# Editing a minibinder against a putative NUDIX hydrolase

The target, a putative NUDIX hydrolase from Salmondvirus (possibly one domain of it): MKVILTLDEGDGRKPRKQSGVIPYRYNDEGDLEICMIRTKHANNWGLPKGGKEPDLSLEASAIKEAMEEAGLRGVPGKKIAKMEYVKGSTGRLQKVTWFLMQVHEELDNYLEVHQRERRWFSAEDALKKIDRDWKPVLKQAIKKLELGAS

The starting minibinder, 66 residues long: RVGMYILYLDDPDELVFYLNYSDDEEELERVFERMARRLEARGYRLVRKEREPDGRIYGYFERVAQ

The two are predicted to dock like this:
Amino acid sequence: MKVILTLDEGDGRKPRKQSGVIPYRYNDEGDLEICMIRTKHANNWGLPKGGKEPDLSLEASAIKEAMEEAGLRGVPGKKIAKMEYVKGSTGRLQKVTWFLMQVHEELDNYLEVHQRERRWFSAEDALKKIDRDWKPVLKQAIKKLELGAS
Amino acid sequence: RVGMYILYLDDPDELVFYLNYSDDEEELERVFERMARRLEARGYRLVRKEREPDGRIYGYFERVAQ
């Protein structure tokens, strides 16, 4: 049986909408840093992401996921990319919209604090450590942030 | 784990096609070639292809100006 070769072929249901953020800040030296998360026993770092809430925009849903998964508050920024894939477990087409988020506050107590680890990385280290599945998203985010700083 | 996707960048003139759903490198190459032909028929040009030692493939495409 062939794997689905086009990403618009899902199982025919409406695509599932998701959104996520690339949380960033500038340190005291003015250098860009990225916050990433991982499940505590995992090796790979990722980004906060989840399904669109029915009563929230994509931006607001992504901000909510940043709080729940990482304990981060911030200002939503530009949409930087849109990803389409078919979820292997269901066959349903997924559409993920990615936003920048400048972080202004880190909370010590948040919904997933016991399941997740969060950590700040230089832009260079973030690219080295991120789960390679998400590396193109992070590259785009860093590109946009560095162009905006020039 | 997401094993295949298209990533549309903020300017829709660019996209990334990503493959990592199989350990069969020949199959991934055949799927990549098929998708590249489809994207080219839709007005894109393959600009760069990266193949990592673990078999992952990244295809970078740009829209061809008319």

The binder's first strand pairs with the target through backbone hydrogen bonds to target I80, K82 and E84. Side chains on one side of this strand meet target M83, Y85 and the helix bearing R132, D133 and P136. The other side and the binder's first helix face the target's N-terminal loop.

All structures and outcomes here are computed predictions, not measurements. Each trial edits the best design so far, and its edits carry forward only if they improve on it.

## The paired strand and its neighbors

Trial 1. With M4V/D10E/Y18W, predicted binding weakens. Binder W18 keeps the hydrogen bond to target D133 and reaches target M83 and P136, while binder E10 adds backbone bonds to target Q140 and K144. However, the binder shifts, and its Y5 and V2 lose target M83 and Y85, respectively. The new contacts may come at the expense of more useful ones.

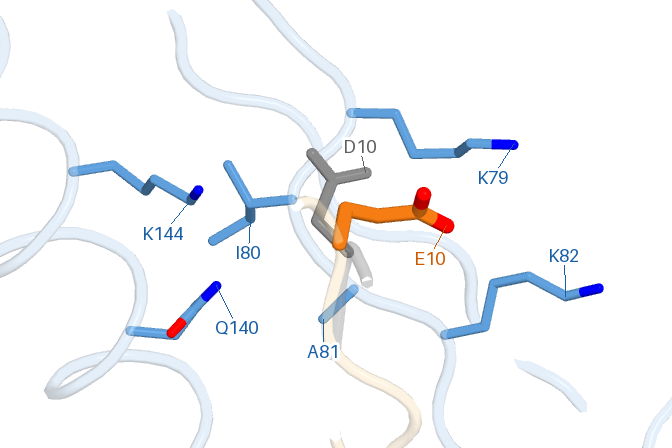
D10E near target K79, I80, Q140 and K144, with the old side chain gray, the new one orange and target residues blue. These views use one predicted model apiece and draw its polar contacts as dashes; a bond that most other predictions lack is treated as absent in the text.

Trial 2. I6L/D10E/Y18W gives a far worse predicted binder. Binder L6 and E10 merely reproduce their predecessors' contacts, and W18 lacks the hydrogen bond to target D133. Again binder W18 gains target M83 as binder Y5 loses it, suggesting that the bulky indole displaces its neighbor.

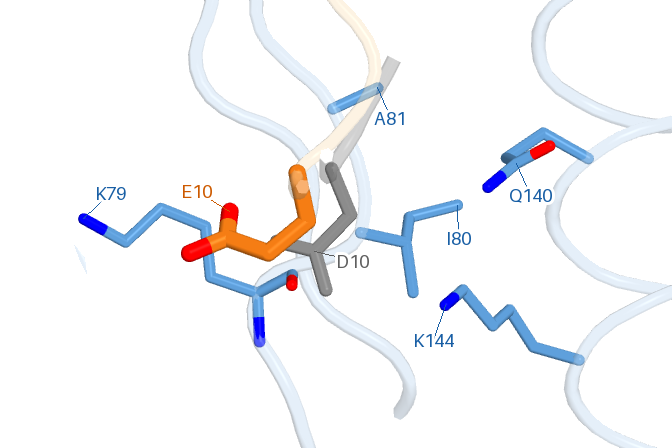
D10E beside target K79, I80 and A81.

Trial 3. Binding-wise, the R1L/L7Y/E52D variant is expected to be severely impaired. The binder cannot be placed reliably, so there are no new contacts to interpret. In the starting design, binder L7 nestles among target A81, M83, P136 and V137, and binder E52 forms a salt bridge with target R132. Tyrosine may overfill that hydrophobic pocket, and the shorter aspartate may fall short of the arginine.

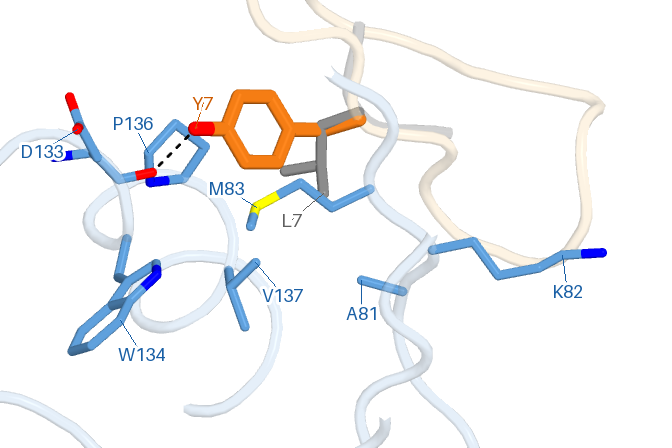
L7Y among target A81, M83, P136 and V137.

Trial 4. Predicted affinity for V2A/I6R/Y18F declines sharply. Binder A2 gives up valine's packing against target Y85 and W134. Binder F18, lacking a hydroxyl, no longer holds target D133, and binder R6 only grazes target L7 and E84, losing a strand-pairing bond. A charged side chain probably suits the neighborhood of target L7 poorly, though the three losses cannot be separated.

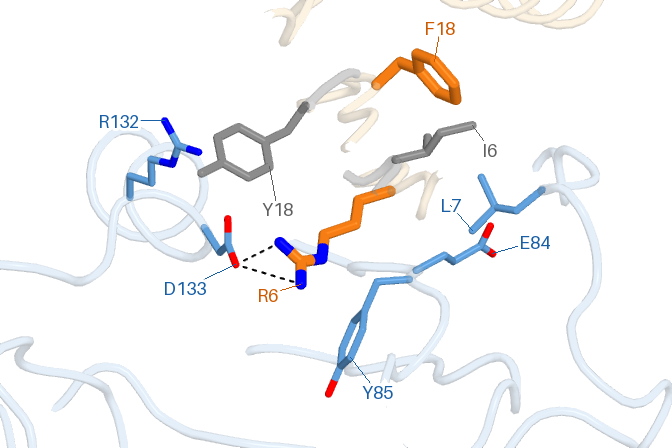
I6R and Y18F with target L7, E84 and D133.

Trial 5. When V2K/Y5F/M35W is applied, binding should strengthen, and these edits carry forward. Binder F5 cannot make tyrosine's hydrogen bond but rests against target Y85 and D133. On the binder's helix, W35 meets target L7 where methionine met target T6. The binder repositions, and its K2 and M4 form backbone bonds with target G88 and V86. This longer strand pairing plausibly outweighs the lost bonds to target D133, but no single edit can claim the credit.

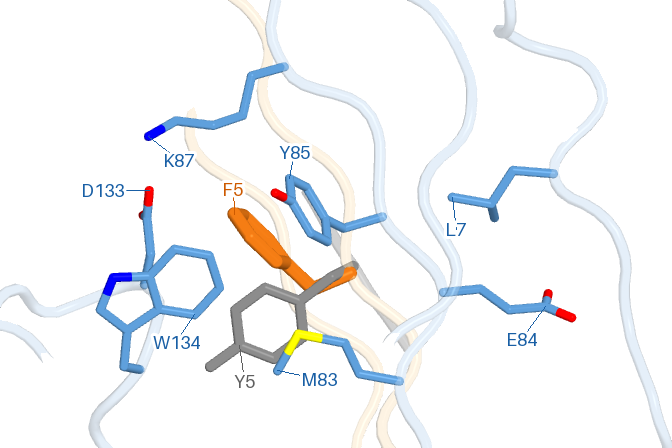
Y5F near target M83, Y85, D133 and W134.

## The target's N-terminal loop and the interface rim

Trial 6. R1S/Y8H/D11Y makes a worse binder in the prediction. Binder Y8 spans target V3, I4, L5, K82 and E84, whereas the smaller histidine retains only target K82. Binder Y11 reaches target V3 but gives up aspartate's salt bridge with target K144. The tyrosine at binder position 8 seems valuable because it ties the target's loop and strand together.

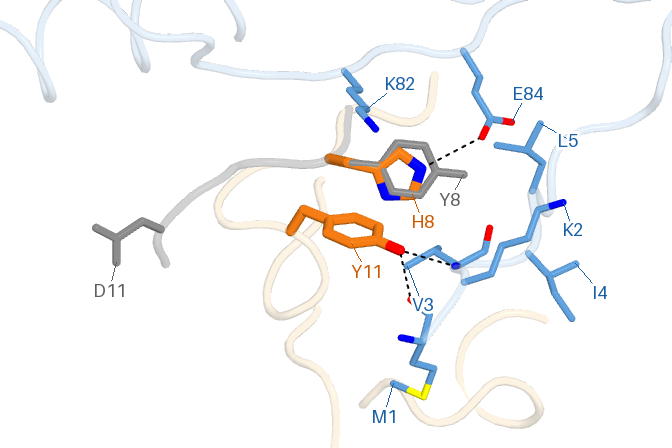
Y8H and D11Y with target V3, L5, K82 and E84.

Trial 7. The R30E/R42K/D54G variant is about unchanged in modelled binding and is not kept. Binder position 30 makes no lasting target contact either way. Binder K42 loses arginine's packing against target V3 and L5, and binder G54 loses the salt bridge to target R132. A new backbone bond from binder P53 to that arginine may compensate, but the contacts do not fully explain the tolerance.

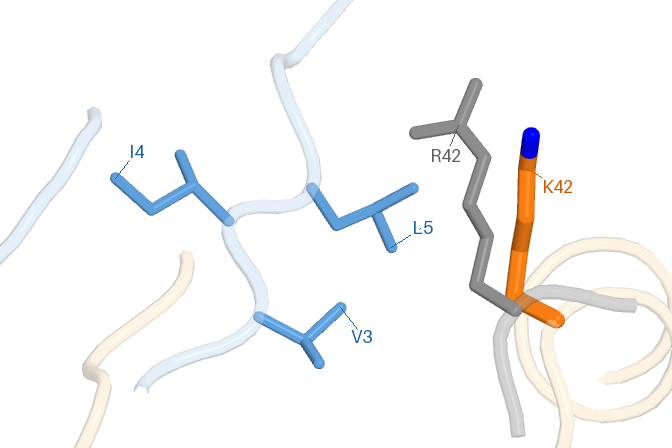
R42K beside target V3, I4 and L5.

Trial 8. Computed affinity for K2V/I6L/L9T falls below that of the best design so far. Binder V2 loses the backbone bond to target G88, binder L6 keeps target L7 but loses target L5, and binder T9 drops a backbone bond to target K2. Loosening at both ends of the strand is a possible cause.

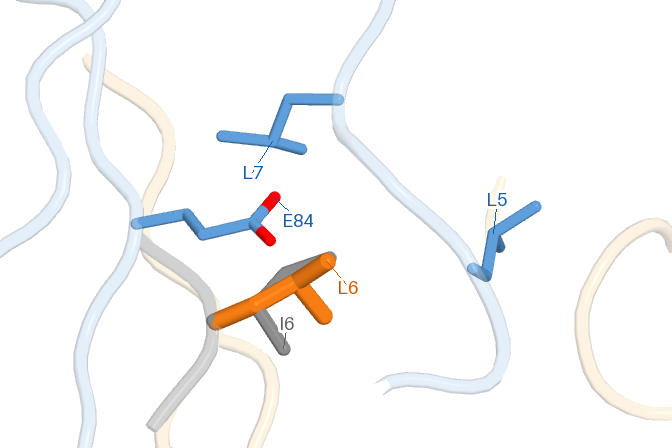
I6L with target L5, L7 and E84.

## Along the strand and its flanking loops

Trial 9. With G3K/F5Y/D13A, binding should weaken greatly. Binder K3 gains a salt bridge and Y5 a hydrogen bond, both with target D133, while D13A removes only a glancing contact. Elsewhere, binder M4 loses its backbone bond to target V86, and binder L9 and D10 lose their bonds to target K2. The added polar contacts apparently cannot make up for these losses.

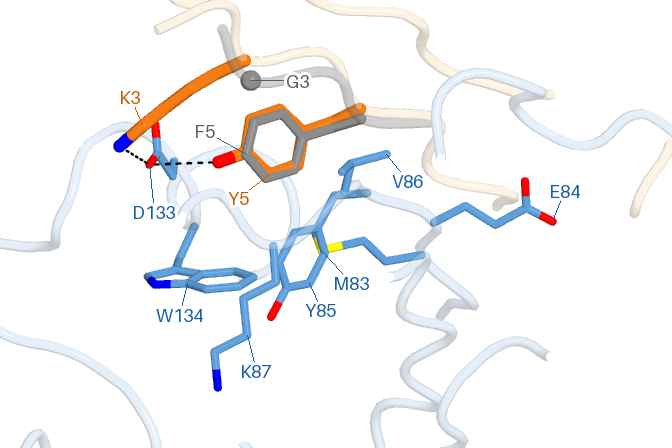
F5Y and G3K near target Y85, V86 and D133.

Trial 10. L9E/Y44I/R63V yields a much poorer predicted binder. Binder L9 lies against target Q140, but its glutamate replacement pairs with target I80, previously the partner of binder D10. Binder M4 moves to target M83 and D133, and binder F5 leaves target Y85 for target L7, suggesting a strand that has slipped out of register. Binder I44 and V63 make only limited contact with the target's N-terminal loop.

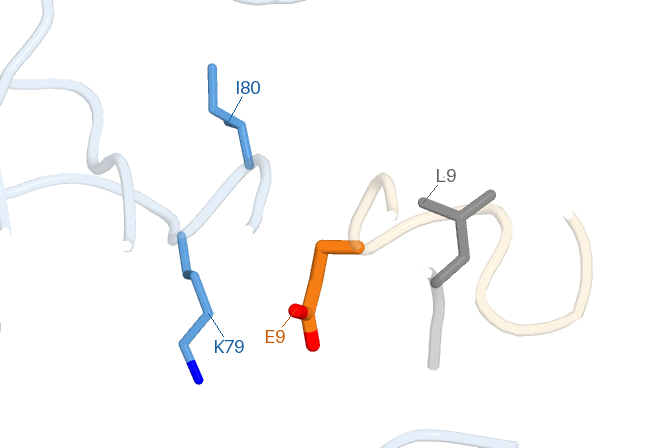
L9E near target K79 and I80, with the old binder laid onto the new pose.

Trial 11. In predicted binding, the F5Y/Y8R/L9T variant is heavily impaired. Binder R8 preserves the hydrogen bonds to target L5 and K82 but none of tyrosine's packing, which points to the value of the ring. Binder T9 still meets target Q140. As in trial 9, binder Y5 bonds to target D133 while the pairing with target V86 disappears.

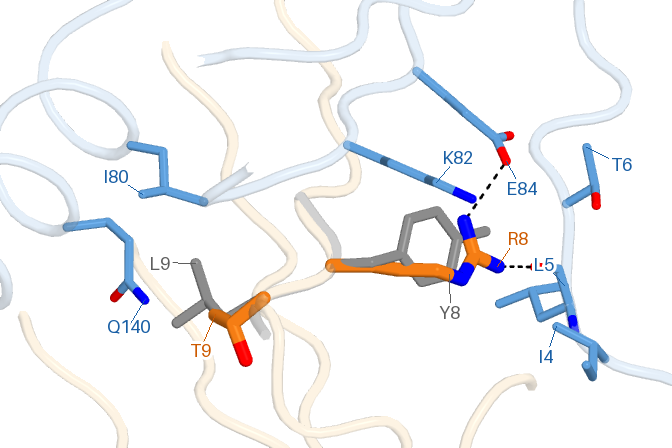
Y8R and L9T with target L5, K82, E84 and Q140.

Trial 12. Expected affinity declines with D11N/R42K/Y58S. Neutral binder N11 loses both of aspartate's links to target K144. Binder K42 retains target L5 but not V3, and binder S58 loses a faint contact with the target helix. Since R42K also appears in the neutral trial 7, the missing charge at position 11 is a likelier cause.

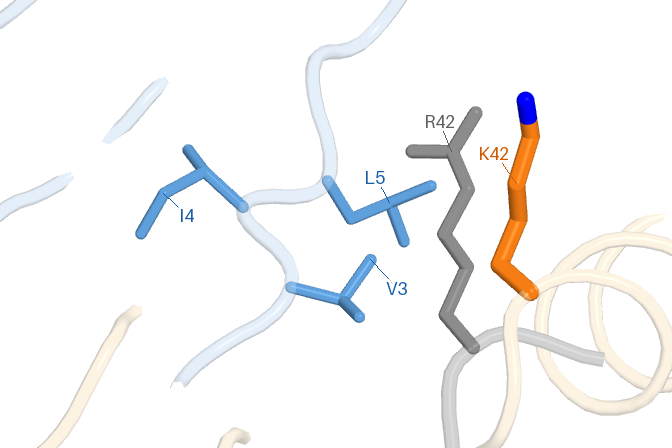
R42K facing target V3, I4 and L5.

Trial 13. When F5Q/D10G/R38I is applied, binding is predicted to weaken drastically. No reliable arrangement of the complex emerges. The edits remove the ring against target Y85, the acid paired with target K2 and K79, and the arginine paired with target D8. Glycine may also make the end of the binder's strand too flexible.

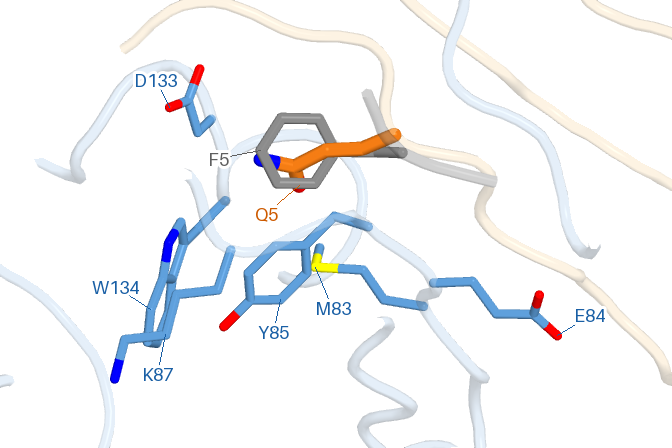
F5Q near target M83, Y85 and D133.

Trial 14. K2N/Y8W/D13Y gives a worse binder, as modelled. Binder N2 finds target Y85, G88 and D133, but binder Y13 finds no stable partner. Binder W8 holds target L5 and K82 while losing target V3, I4 and E84. Here the larger ring reaches less of the target, so shape probably matters more than size.

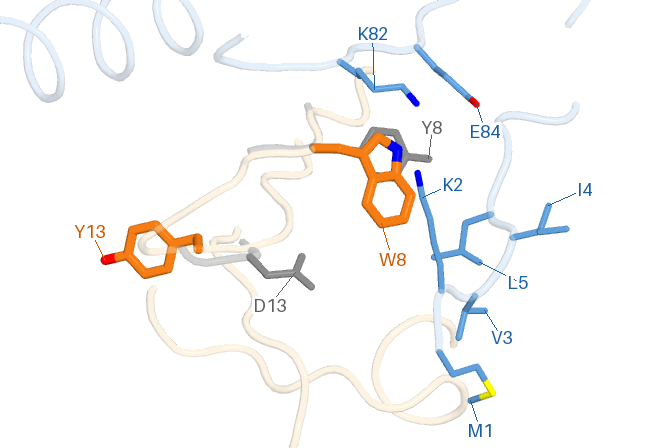
Y8W and D13Y with target K2, V3, L5 and K82.

## The binder's helix and both faces of the strand

Trial 15. Binding-wise, the I6L/D10E/R42H variant is predicted to improve, and it becomes the best design so far. Binder E10 trades salt bridges for packing against target M1 and K79, and its backbone bonds to target Q140 and K144. Binder H42 lies against target I4 and L5 instead of V3 and L5, while binder L6 keeps target L7 and E84. I6L and D10E both appear in the far worse trial 2, so their value may depend on the residues around them.

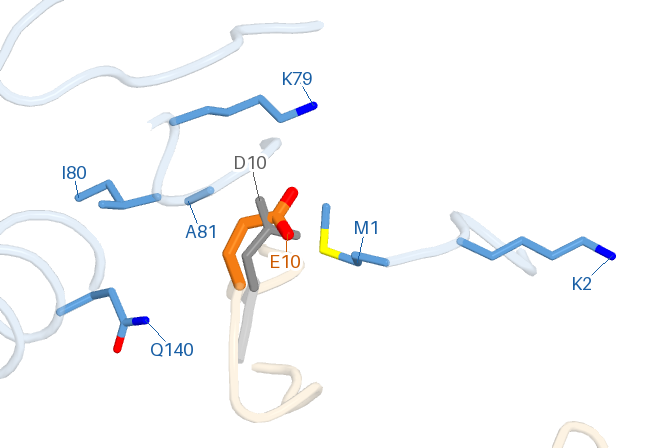
D10E among target M1, K79, I80 and Q140.

Trial 16. Modelled affinity for M4Q/L9A/N20R drops steeply. Binder Q4 still touches target L7 but loses methionine's packing against target E9 and the backbone bond to target V86. The pairing with target G88 also opens. Binder A9 keeps target Q140 and binder R20 gains a salt bridge to target D133, seemingly too little to offset a fraying strand.

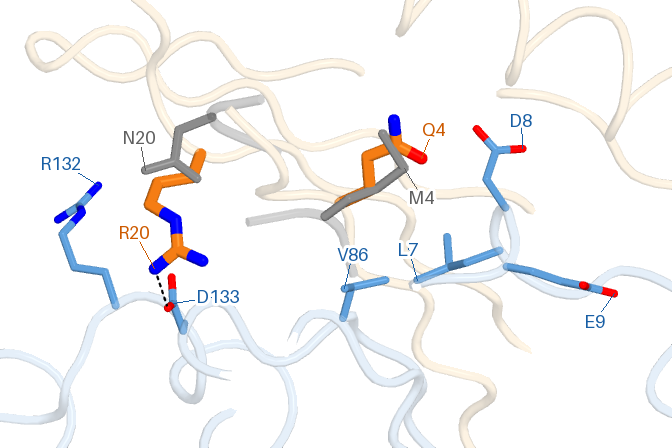
M4Q and N20R with target L7, E9, V86 and D133.

Trial 17. With L7Q/W35H/R38Q, the hold on the target should weaken greatly. Binder Q7 retains target P136 but loses M83 and V137, as might be expected of a polar amide in a hydrophobic pocket. The smaller binder H35 loses target L5, and binder Q38 touches that leucine but forfeits the salt bridge to target D8.

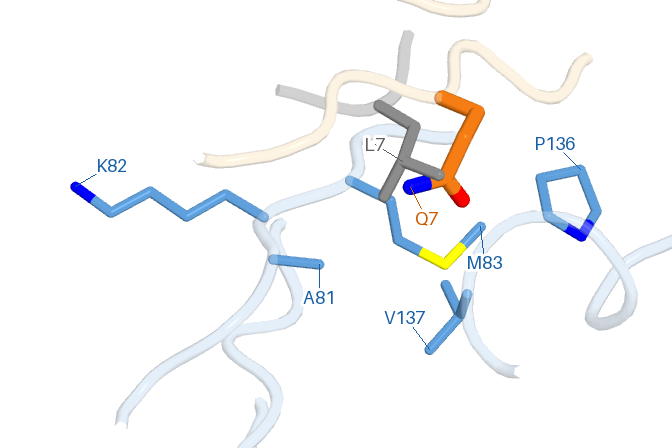
L7Q among target A81, M83, P136 and V137.

## The whole interface

The best design overall comes from trial 15. It carries V2K/Y5F/I6L/D10E/M35W/R42H and is predicted to bind far better than the start.

Its sequence: RKGMFLLYLEDPDELVFYLNYSDDEEELERVFERWARRLEAHGYRLVRKEREPDGRIYGYFERVAQ

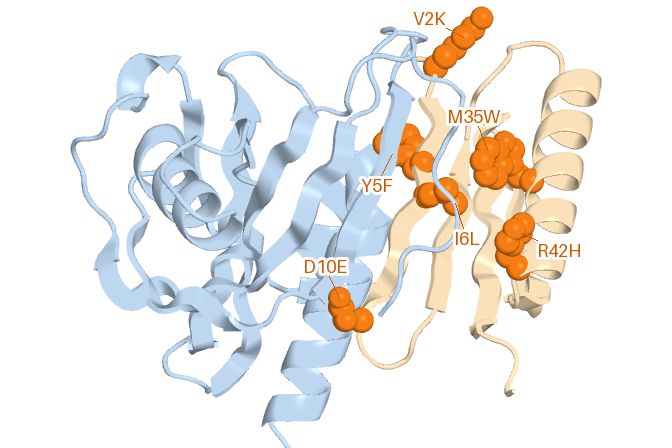
The final complex, with the target pale blue, the binder pale orange and side chains that differ from the start as orange spheres.

The predictions favor a long, well-registered strand, with binder positions 2, 4, 6, 8 and 10 bonded to the backbones of target G88, V86, E84, K82 and I80. On one face, they favor phenylalanine at binder position 5 against target Y85, and leucine at 7 among target M83, P136 and V137. Toward the target's N-terminal loop, they favor methionine at binder position 4, an aliphatic residue at 6 and tyrosine at 8, supported by binder W35 and H42.

At the rim, the favored design has acids at binder positions 10 and 11 near target K79 and K144, binder R38 opposite target D8, and binder Y18 beside target D133.

Because edits come in groups, these preferences are inferences. The predictions argue against a bulky or polar residue at binder position 7, replacing binder Y8 or Y18, and glutamate at binder position 9. They also disfavor gaining bonds to target D133 at the cost of strand pairing.